# A minibinder against 4-hydroxy-tetrahydrodipicolinate reductase

The starting design is an 80-residue minibinder that lays the face of a β-sheet against a helical stretch of its target, 4-hydroxy-tetrahydrodipicolinate reductase from Bacillota. Every structure and every effect on binding described here is computed by prediction, not measured.

Target sequence: MAKHRVVMVGASGKMGRQIIKGLSQYEDMQIVGAVDVNHVGSDAGVLAGIPPLGVAVSDNLAQVLEETSPDVVIDFTFYEAARKNIPIALQHSVAVVAGTTGLSDEDLVGFARLAEQHNTSMFLAPNFSMGAVLMMKFAREAAKYYNQSEIIEYHNDRKVDSPSGTAIATARKMQREQQGGNEAAQNKAADPPARGGDFYGTRIHSVRLLSLVAHQEVLFAGVGELLTIRHDSFSRESFIPGIALAVRKVPTWKGLKVGLEEILD

Starting binder: MVIHIRQIKIPLKGGKFLEIFQIKREGEPPKYVLYVSEKDEKELEEKPAYASLDELEEVVDALFKKYGANDSDKIKFLID

A model of the two together, with the target as the first chain:
Amino acid sequence: MAKHRVVMVGASGKMGRQIIKGLSQYEDMQIVGAVDVNHVGSDAGVLAGIPPLGVAVSDNLAQVLEETSPDVVIDFTFYEAARKNIPIALQHSVAVVAGTTGLSDEDLVGFARLAEQHNTSMFLAPNFSMGAVLMMKFAREAAKYYNQSEIIEYHNDRKVDSPSGTAIATARKMQREQQGGNEAAQNKAADPPARGGDFYGTRIHSVRLLSLVAHQEVLFAGVGELLTIRHDSFSRESFIPGIALAVRKVPTWKGLKVGLEEILD
Amino acid sequence: MVIHIRQIKIPLKGGKFLEIFQIKREGEPPKYVLYVSEKDEKELEEKPAYASLDELEEVVDALFKKYGANDSDKIKFLID
Repeated sequence: MAKHRVVMVGASGKMGRQIIKGLSQYEDMQIVGAVDVNHVGSDAGVLAGIPPLGVAVSDNLAQVLEETSPDVVIDFTFYEAARKNIPIALQHSVAVVAGTTGLSDEDLVGFARLAEQHNTSMFLAPNFSMGAVLMMKFAREAAKYYNQSEIIEYHNDRKVDSPSGTAIATARKMQREQQGGNEAAQNKAADPPARGGDFYGTRIHSVRLLSLVAHQEVLFAGVGELLTIRHDSFSRESFIPGIALAVRKVPTWKGLKVGLEEILD
Repeated sequence: MVIHIRQIKIPLKGGKFLEIFQIKREGEPPKYVLYVSEKDEKELEEKPAYASLDELEEVVDALFKKYGANDSDKIKFLID
């Protein structure tokens, strides 16, 4: 069985190290290159806290692609670096799996153009957690039957944006199903400080505390009942199965696909 | 979040093309990004044009007038 040959861009970052460690446990995956501006020359396996892989971190993505001829580039860098790195991979006719947020519509169109021009593919998702995606899917289904709901999301004290993208996306999906509007959000004192923020008709409450990672619960109230749909992520390990799925699937199409939902069966 | 991107290239006079990209985010009306390009796309200093669905026909007509094209029948497939 041929292995998927993978180059990791952003290899020295927290997510990059986690991906190297996680994918190294998969029999159908092989890390063949590592790219970062930091830790050049270090072994990618050692950086990830596993035995050496014999793969040195390089700061030259194009050279790594030429030397290794990989099947897929994974890019979890910040959007400014991703705007530079992703075109390089696509121009080398290598498929891309990216987890970068903050990319504009113009960025996405540019990536789609390059993927077409170079007969390759790209997958982009803001969230690679299968559980988080399923939580949002199940919340959308529940929203067909409940018109009173709120969201509580919990993250580490260092997360500056509030509410989280996942919470906002969940509220948007729920709004599409709540035909009469969300009755809980209709209590309209001017922005009361303890009722959370109103997003798409749903109140979202943001908790920021040390030791939290990424957690969300969606509360649906009915007569005599409360339905709670909750997902807890305790570590970045929770993203690895979704990333592995994306690596397997991205060679099966041409062009750009966005959203983990698009590759779940 | 699911985003679908569709595109069409429409030939213009002088070996140029109008590229129209439809961006459809789940639950939102479509948005459009439009480029005028040449055979060698690096030779154009171009800024994309942006359009909503309601604006698309007007924006395309202006580009057809500026760069030379006959009609706008080709954009109908993006309105569906």

The binder's I5, F21, I23, V33 and Y35 cover a patch built around the target's L108 and V109. Charged side chains line the rim, while the binder's N-terminus runs alongside the target's V258. Each variant is compared with the parent sequence, meaning the best design up to that point. Changes are always in the binder, and the residues they touch belong to the target.

## The sheet and its flanking loops

Q: Y35, on strand 3, rests against V109 and R113, and the loop residue P48 grazes E106. What does Y35E+P48H do?

A: The pair is predicted to be harmful and is dropped. The variant has no reliable docked position. Glutamate could in principle pair with R113, but it probably covers V109 poorly compared with an aromatic ring. The histidine may share the blame.

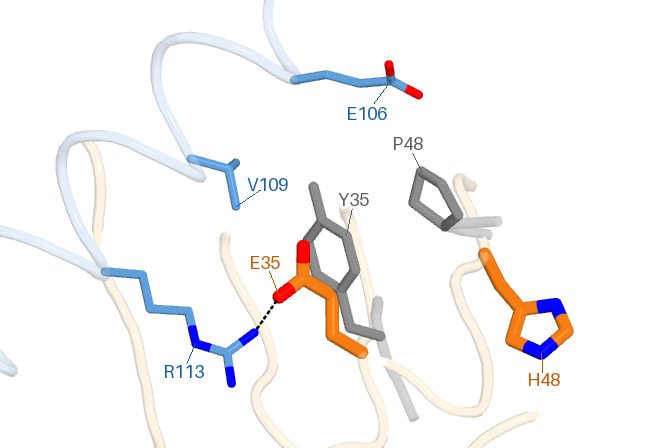
Y35E+P48H near the target's E106, V109 and R113, with old side chains in gray, new ones in orange and target residues in blue. The close-ups each come from a single predicted structure, whose polar contacts are dashed; the text follows the consensus of the predictions, so the two can differ.

Q: On strand 1, H4 hydrogen-bonds to E262 and Q7 to E116. How does H4D+Q7R compare?

A: It is predicted to be harmless but no improvement, so the parent sequence stays. R7 forms a salt bridge with E116, while D4 finds no lasting partner. The hydrogen bonds from I3 to V258 and from E41 to Q117 also disappear. Gain and losses may simply cancel.

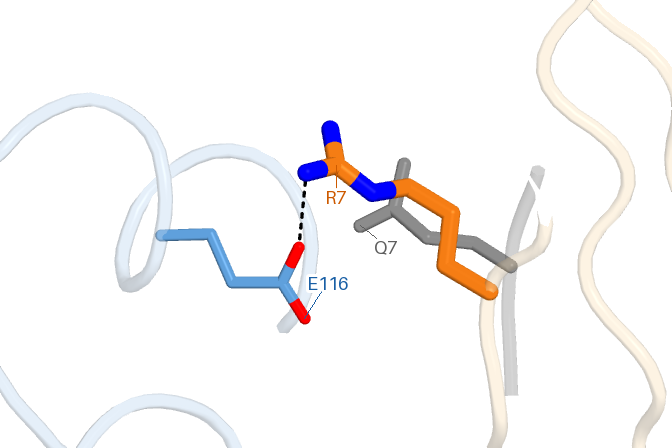
Q7R beside the target's E116.

Q: H4 bonds to E262, and S37 on strand 3 just reaches R113. What follows from H4Y+S37G?

A: This variant comes out behind in the prediction and is set aside. Its placement is too uncertain to read contacts from. Tyrosine may be too bulky beside E262, or glycine may loosen the strand.

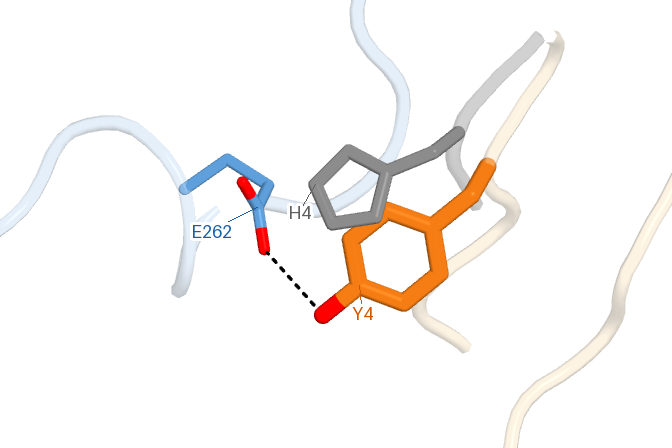
H4Y next to the target's E262.

Q: The loop residue E26 makes salt bridges with R140, K173 and R176, and E41 hydrogen-bonds to Q117. What happens with E26M+E41L?

A: The changes are expected to reduce affinity and are not kept. No convincing complex emerges. Both replace a carboxylate with a nonpolar group, which seems especially costly at position 26, facing three positive charges.

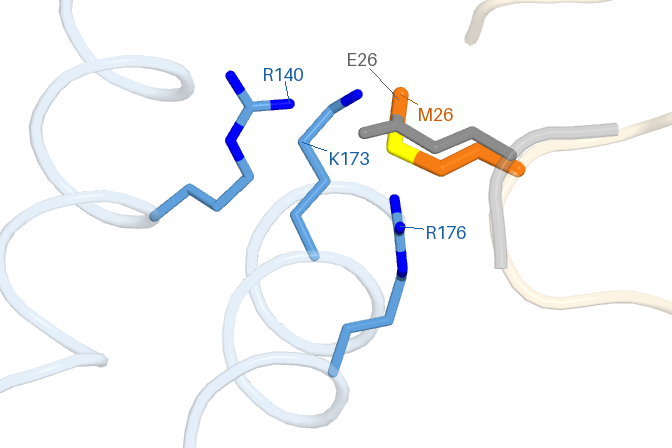
E26M among the target's R140, K173 and R176.

Q: H4 has its hydrogen bond to E262, whereas the loop residue E43 has no consistent partner. What is the effect of H4K+E43P?

A: It is predicted to strengthen binding, and the variant becomes the parent sequence. K4 makes a salt bridge with E262, P43 brushes R113, and E41 gains a backbone hydrogen bond to R113. Lysine's positive charge plausibly suits E262 better than histidine, aspartate or tyrosine does. Proline may also steady its loop, so the credit cannot be divided.

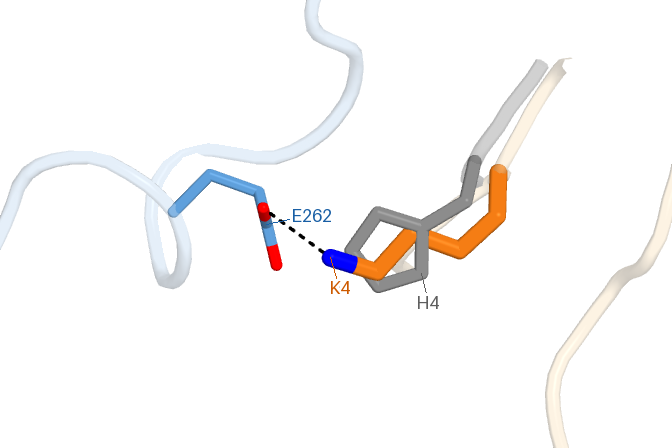
H4K with the target's E262.

## The sheet face and the N-terminus

Q: F21, on strand 2, lies against V109 and R113, and V33, on strand 3, touches V109. How does F21Y+V33F fare?

A: The pair is predicted to boost binding, and both changes carry forward. Y21 keeps the same partners, while F33 spreads across D105, E106 and V109. I5 now reaches A112 and I23 reaches L108, although P48 and Y50 lose their contacts with E106. The larger ring at position 33 probably covers the helix more fully, but the tyrosine may contribute too.

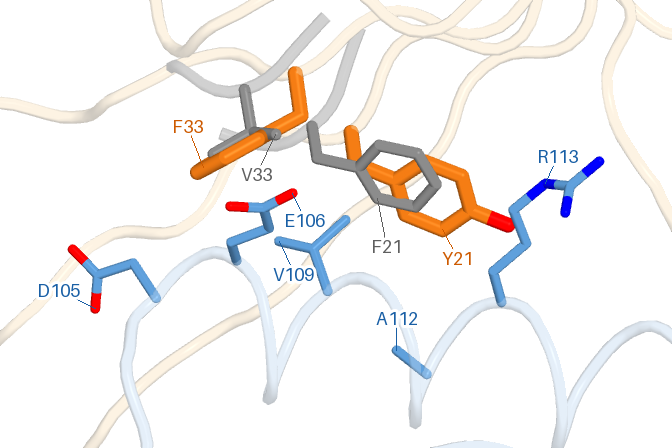
F21Y+V33F against the target's D105, E106, V109, A112 and R113.

Q: M1 touches P126 and makes a backbone hydrogen bond to E261, while I3 sits against V258. What does M1S+I3P bring?

A: It comes out ahead in the prediction and takes over as the parent sequence. S1 only skims R172, and P3 remains on V258. V2 trades E262 for V258 and G259, and E28 gains a salt bridge with R172, while I23 loses L108 and E26 loses K173. Proline restricts the backbone and may help seat the terminus, though the mixed contacts do not establish a cause.

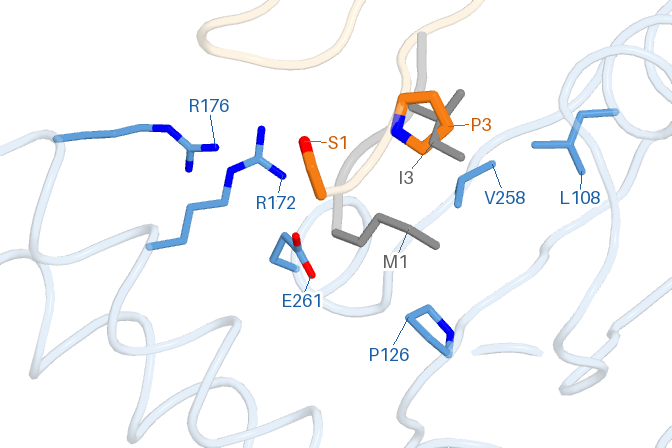
M1S+I3P with the target's L108, P126, R172, R176, V258 and E261.

Q: F33 covers D105, E106 and V109, and the loop residue K47 lightly touches E106. What about F33K+K47N?

A: The changes are predicted to diminish binding sharply and are discarded. K33 touches only V109, forming no salt bridge with the nearby acids, and N47 has no stable contact. P3 also shifts from V258 to L108. As with valine, the absence of a broad ring at position 33 probably leaves the helix less well covered.

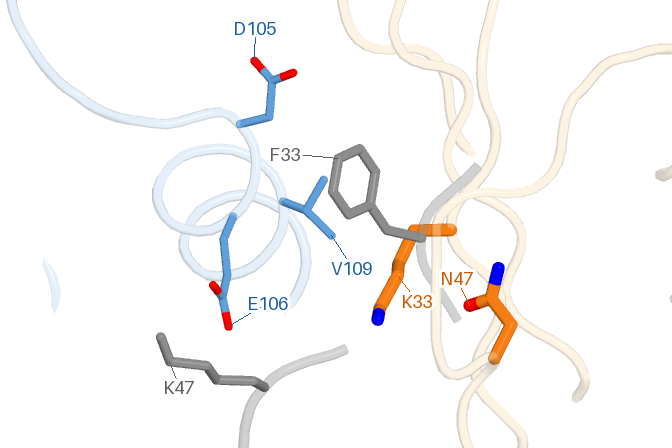
F33K+K47N near the target's D105, E106 and V109.

## The charged rim

Q: E19, on strand 2, forms a salt bridge with R113, and the loop residue E28 forms one with R172. What does E19K+E28D do?

A: It falls far behind in the prediction, leaving the parent sequence in place. Both bridges vanish, as does the one from E26 to R140. K19 makes only glancing contact with E116. Lysine is likely repelled by R113, and aspartate may be too short to reach R172.

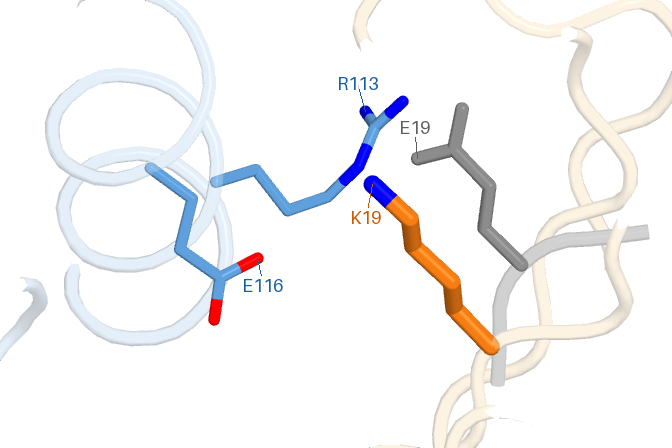
E19K near the target's R113 and E116.

Q: E19 pairs with R113, and R25, in a loop, pairs with D105. How does E19W+R25L turn out?

A: It is expected to reduce affinity greatly and is not adopted. The prediction cannot settle on a bound arrangement. Neither new side chain can form a salt bridge, so the sheet presumably loses two anchors at once.

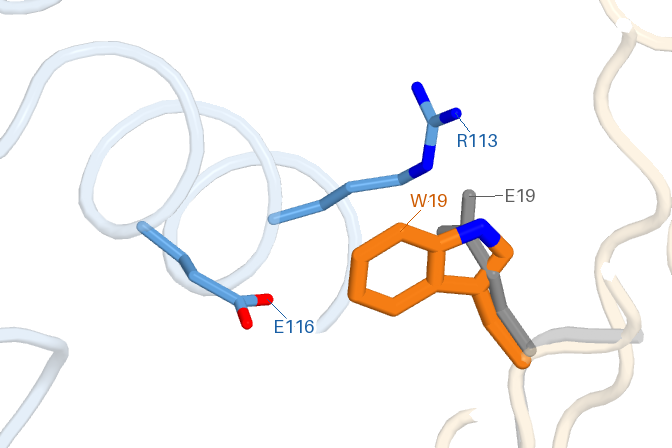
E19W near the target's R113 and E116, with the variant laid onto the earlier design's pose.

Q: R25 bridges to D105. E26 bridges to R140 and R176, and also lies against R176 and makes a backbone hydrogen bond to it. What results from R25K+E26M?

A: The pair is predicted to be very harmful and is rejected. K25 preserves the bridge to D105, but M26 merely leans on R172 and R176, and the E28 bridge to R172 goes too. Losing the negative charge at position 26 is the likelier cause, though lysine may also be an imperfect substitute for arginine.

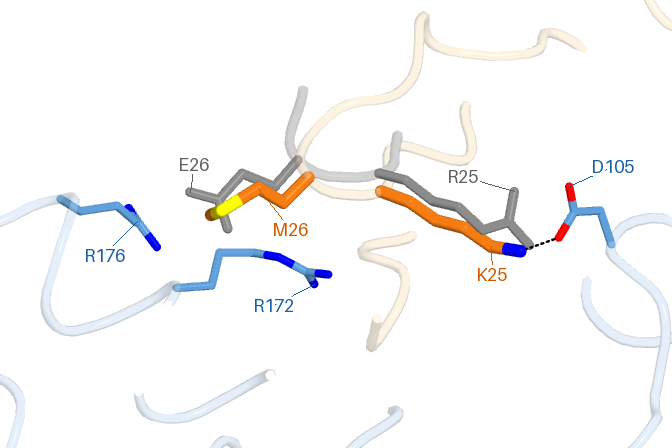
R25K+E26M with the target's D105, R172 and R176, the old binder laid onto the new pose.

## Nonpolar patches and their borders

Q: I5, on strand 1, nestles among L108, A112 and L256, while E19 pairs with R113. What is the effect of I5K+E19W?

A: It is predicted to weaken binding severely, so neither change stays. No dependable binding mode is found. Lysine would bring a charge into a hydrophobic patch, and tryptophan removes the bridge to R113. Either could account for the result.

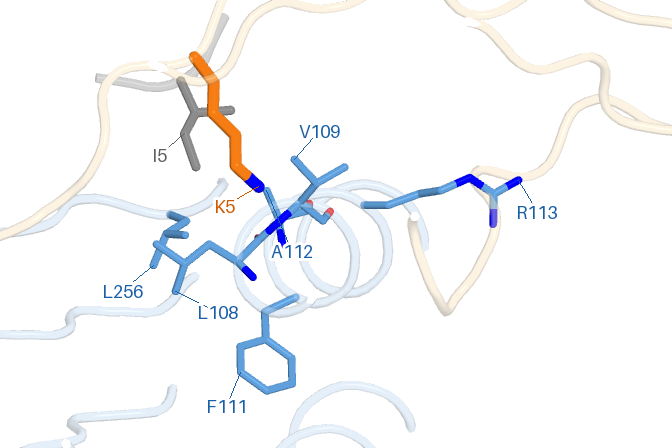
I5K among the target's L108, V109, F111, A112, R113 and L256, with the variant laid onto the earlier design's pose.

Q: V2 touches V258 and G259. E41 rests on Q117 and makes backbone hydrogen bonds to R113 and Q117. How does V2Y+E41L compare?

A: The prediction puts it far behind, and it is dropped. Y2 extends its reach to P126 and E261, but L41 only grazes R113 and Q117, without the hydrogen bonds. E28 also loses R172. Leucine may disturb its loop, or tyrosine may shift the binder; in either case, broader contact at position 2 does not compensate.

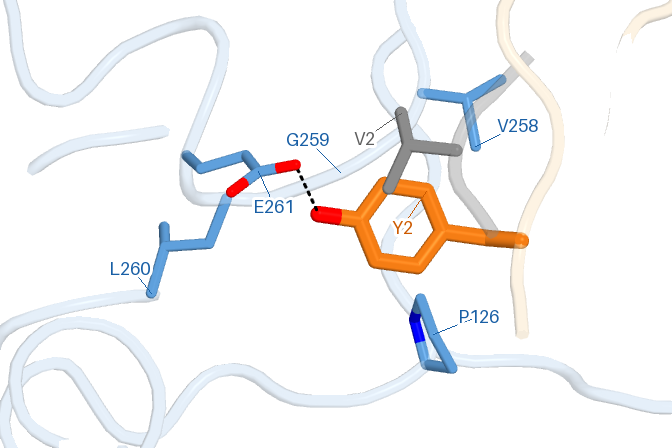
V2Y against the target's P126, V258, G259, L260 and E261.

Q: I5 contacts L108, A112 and L256, and E26 pairs with R140 and R176. What happens with I5V+E26F?

A: The variant is predicted to diminish binding and is not retained. The shorter V5 reaches only L256. F26 lies against R172, K173 and R176 but cannot form salt bridges. Together with the earlier variants, this suggests that position 5 needs sufficient nonpolar bulk and position 26 needs its charge.

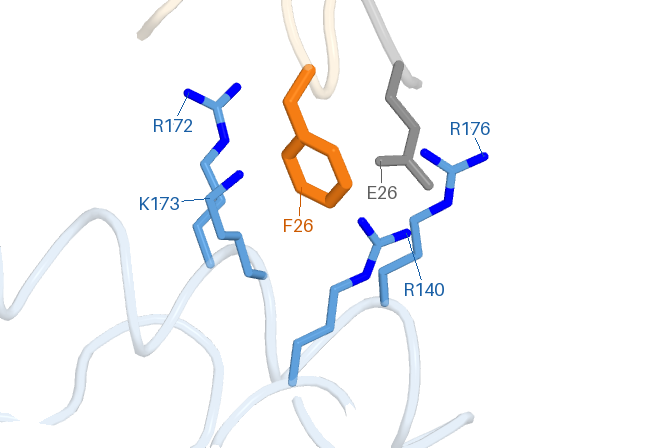
E26F among the target's R140, R172, K173 and R176.

Q: Y21 and Y35 both lie over V109 and R113. What does Y21H+Y35D do?

A: It is predicted to be strongly harmful, and the parent sequence stands. D35 gains a salt bridge with R113 but leaves V109, while H21 keeps only V109. Acids at position 35 have now appeared in two losing pairs, suggesting that a charge pair is a poor exchange for aromatic packing here.

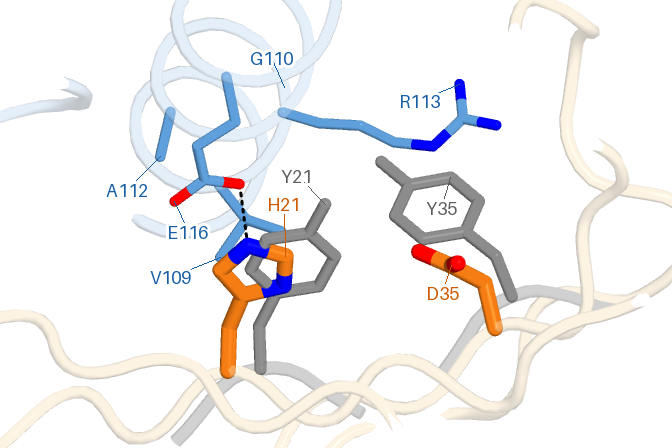
Y21H+Y35D over the target's V109, G110, A112, R113 and E116.

Q: V2 sits against V258 and G259, and E41 touches Q117 and bonds through the backbone to R113 and Q117. How does V2D+E41G fare?

A: The pair is expected to enhance affinity, and both changes are kept. D2 touches the same residues as valine, and G41 retains both backbone hydrogen bonds. Those bonds evidently need no glutamate side chain, and glycine may accommodate them more easily than leucine. The contacts themselves do not explain the gain.

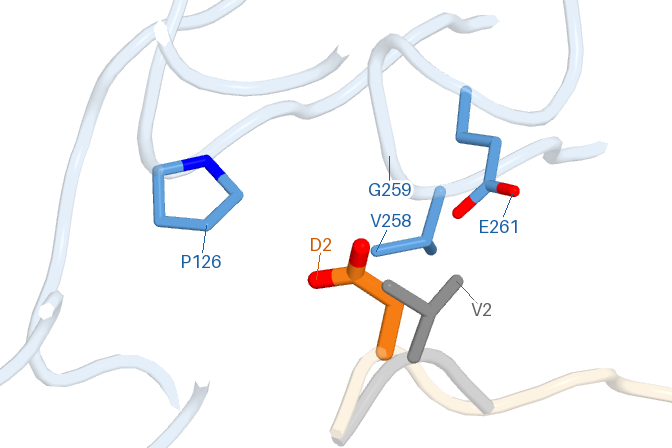
V2D near the target's P126, V258, G259 and E261.

## The whole interface

The best design overall carries M1S+V2D+I3P+H4K+F21Y+V33F+E41G+E43P. It comes out far ahead of the starting design in the prediction, and its interface is modelled with confidence.

Final binder: SDPKIRQIKIPLKGGKFLEIYQIKREGEPPKYFLYVSEKDGKPLEEKPAYASLDELEEVVDALFKKYGANDSDKIKFLID

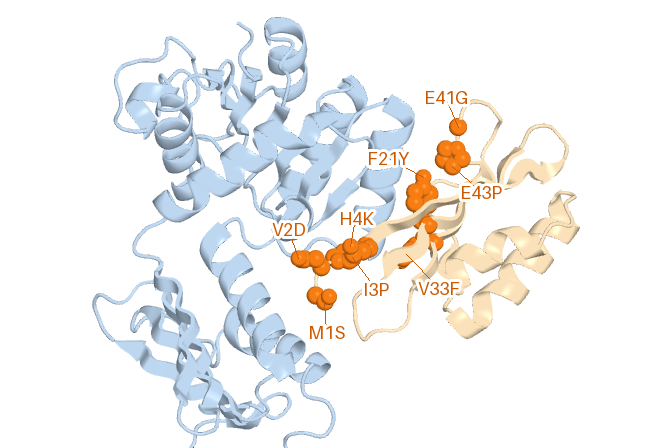
The final complex, with the target in pale blue, the binder in pale orange and side chains that differ from the start as orange spheres.

The changes were all made in pairs, so preferences at single positions are inferences. At the center, the predictions favor aromatic rings at binder positions 21, 33 and 35, joined by I23, to cover the target's V109 and its neighbors. They also favor isoleucine at position 5 against the target's L108 and L256.

Around this core, they favor complementary charges. The binder's K4 meets E262, R25 and K31 meet D105, E19 meets R113, E26 meets R140 and R176, and E28 meets R172. Compact residues at binder positions 2 and 3 fit along the target's V258 and G259, and glycine at 41 suits a loop that bonds through its backbone to R113 and Q117.

The predictions disfavor charges at binder positions 5, 33 and 35, shorter side chains at 5 and 28, leucine at 41, and nonpolar replacements for the charged residues at 19, 25 and 26.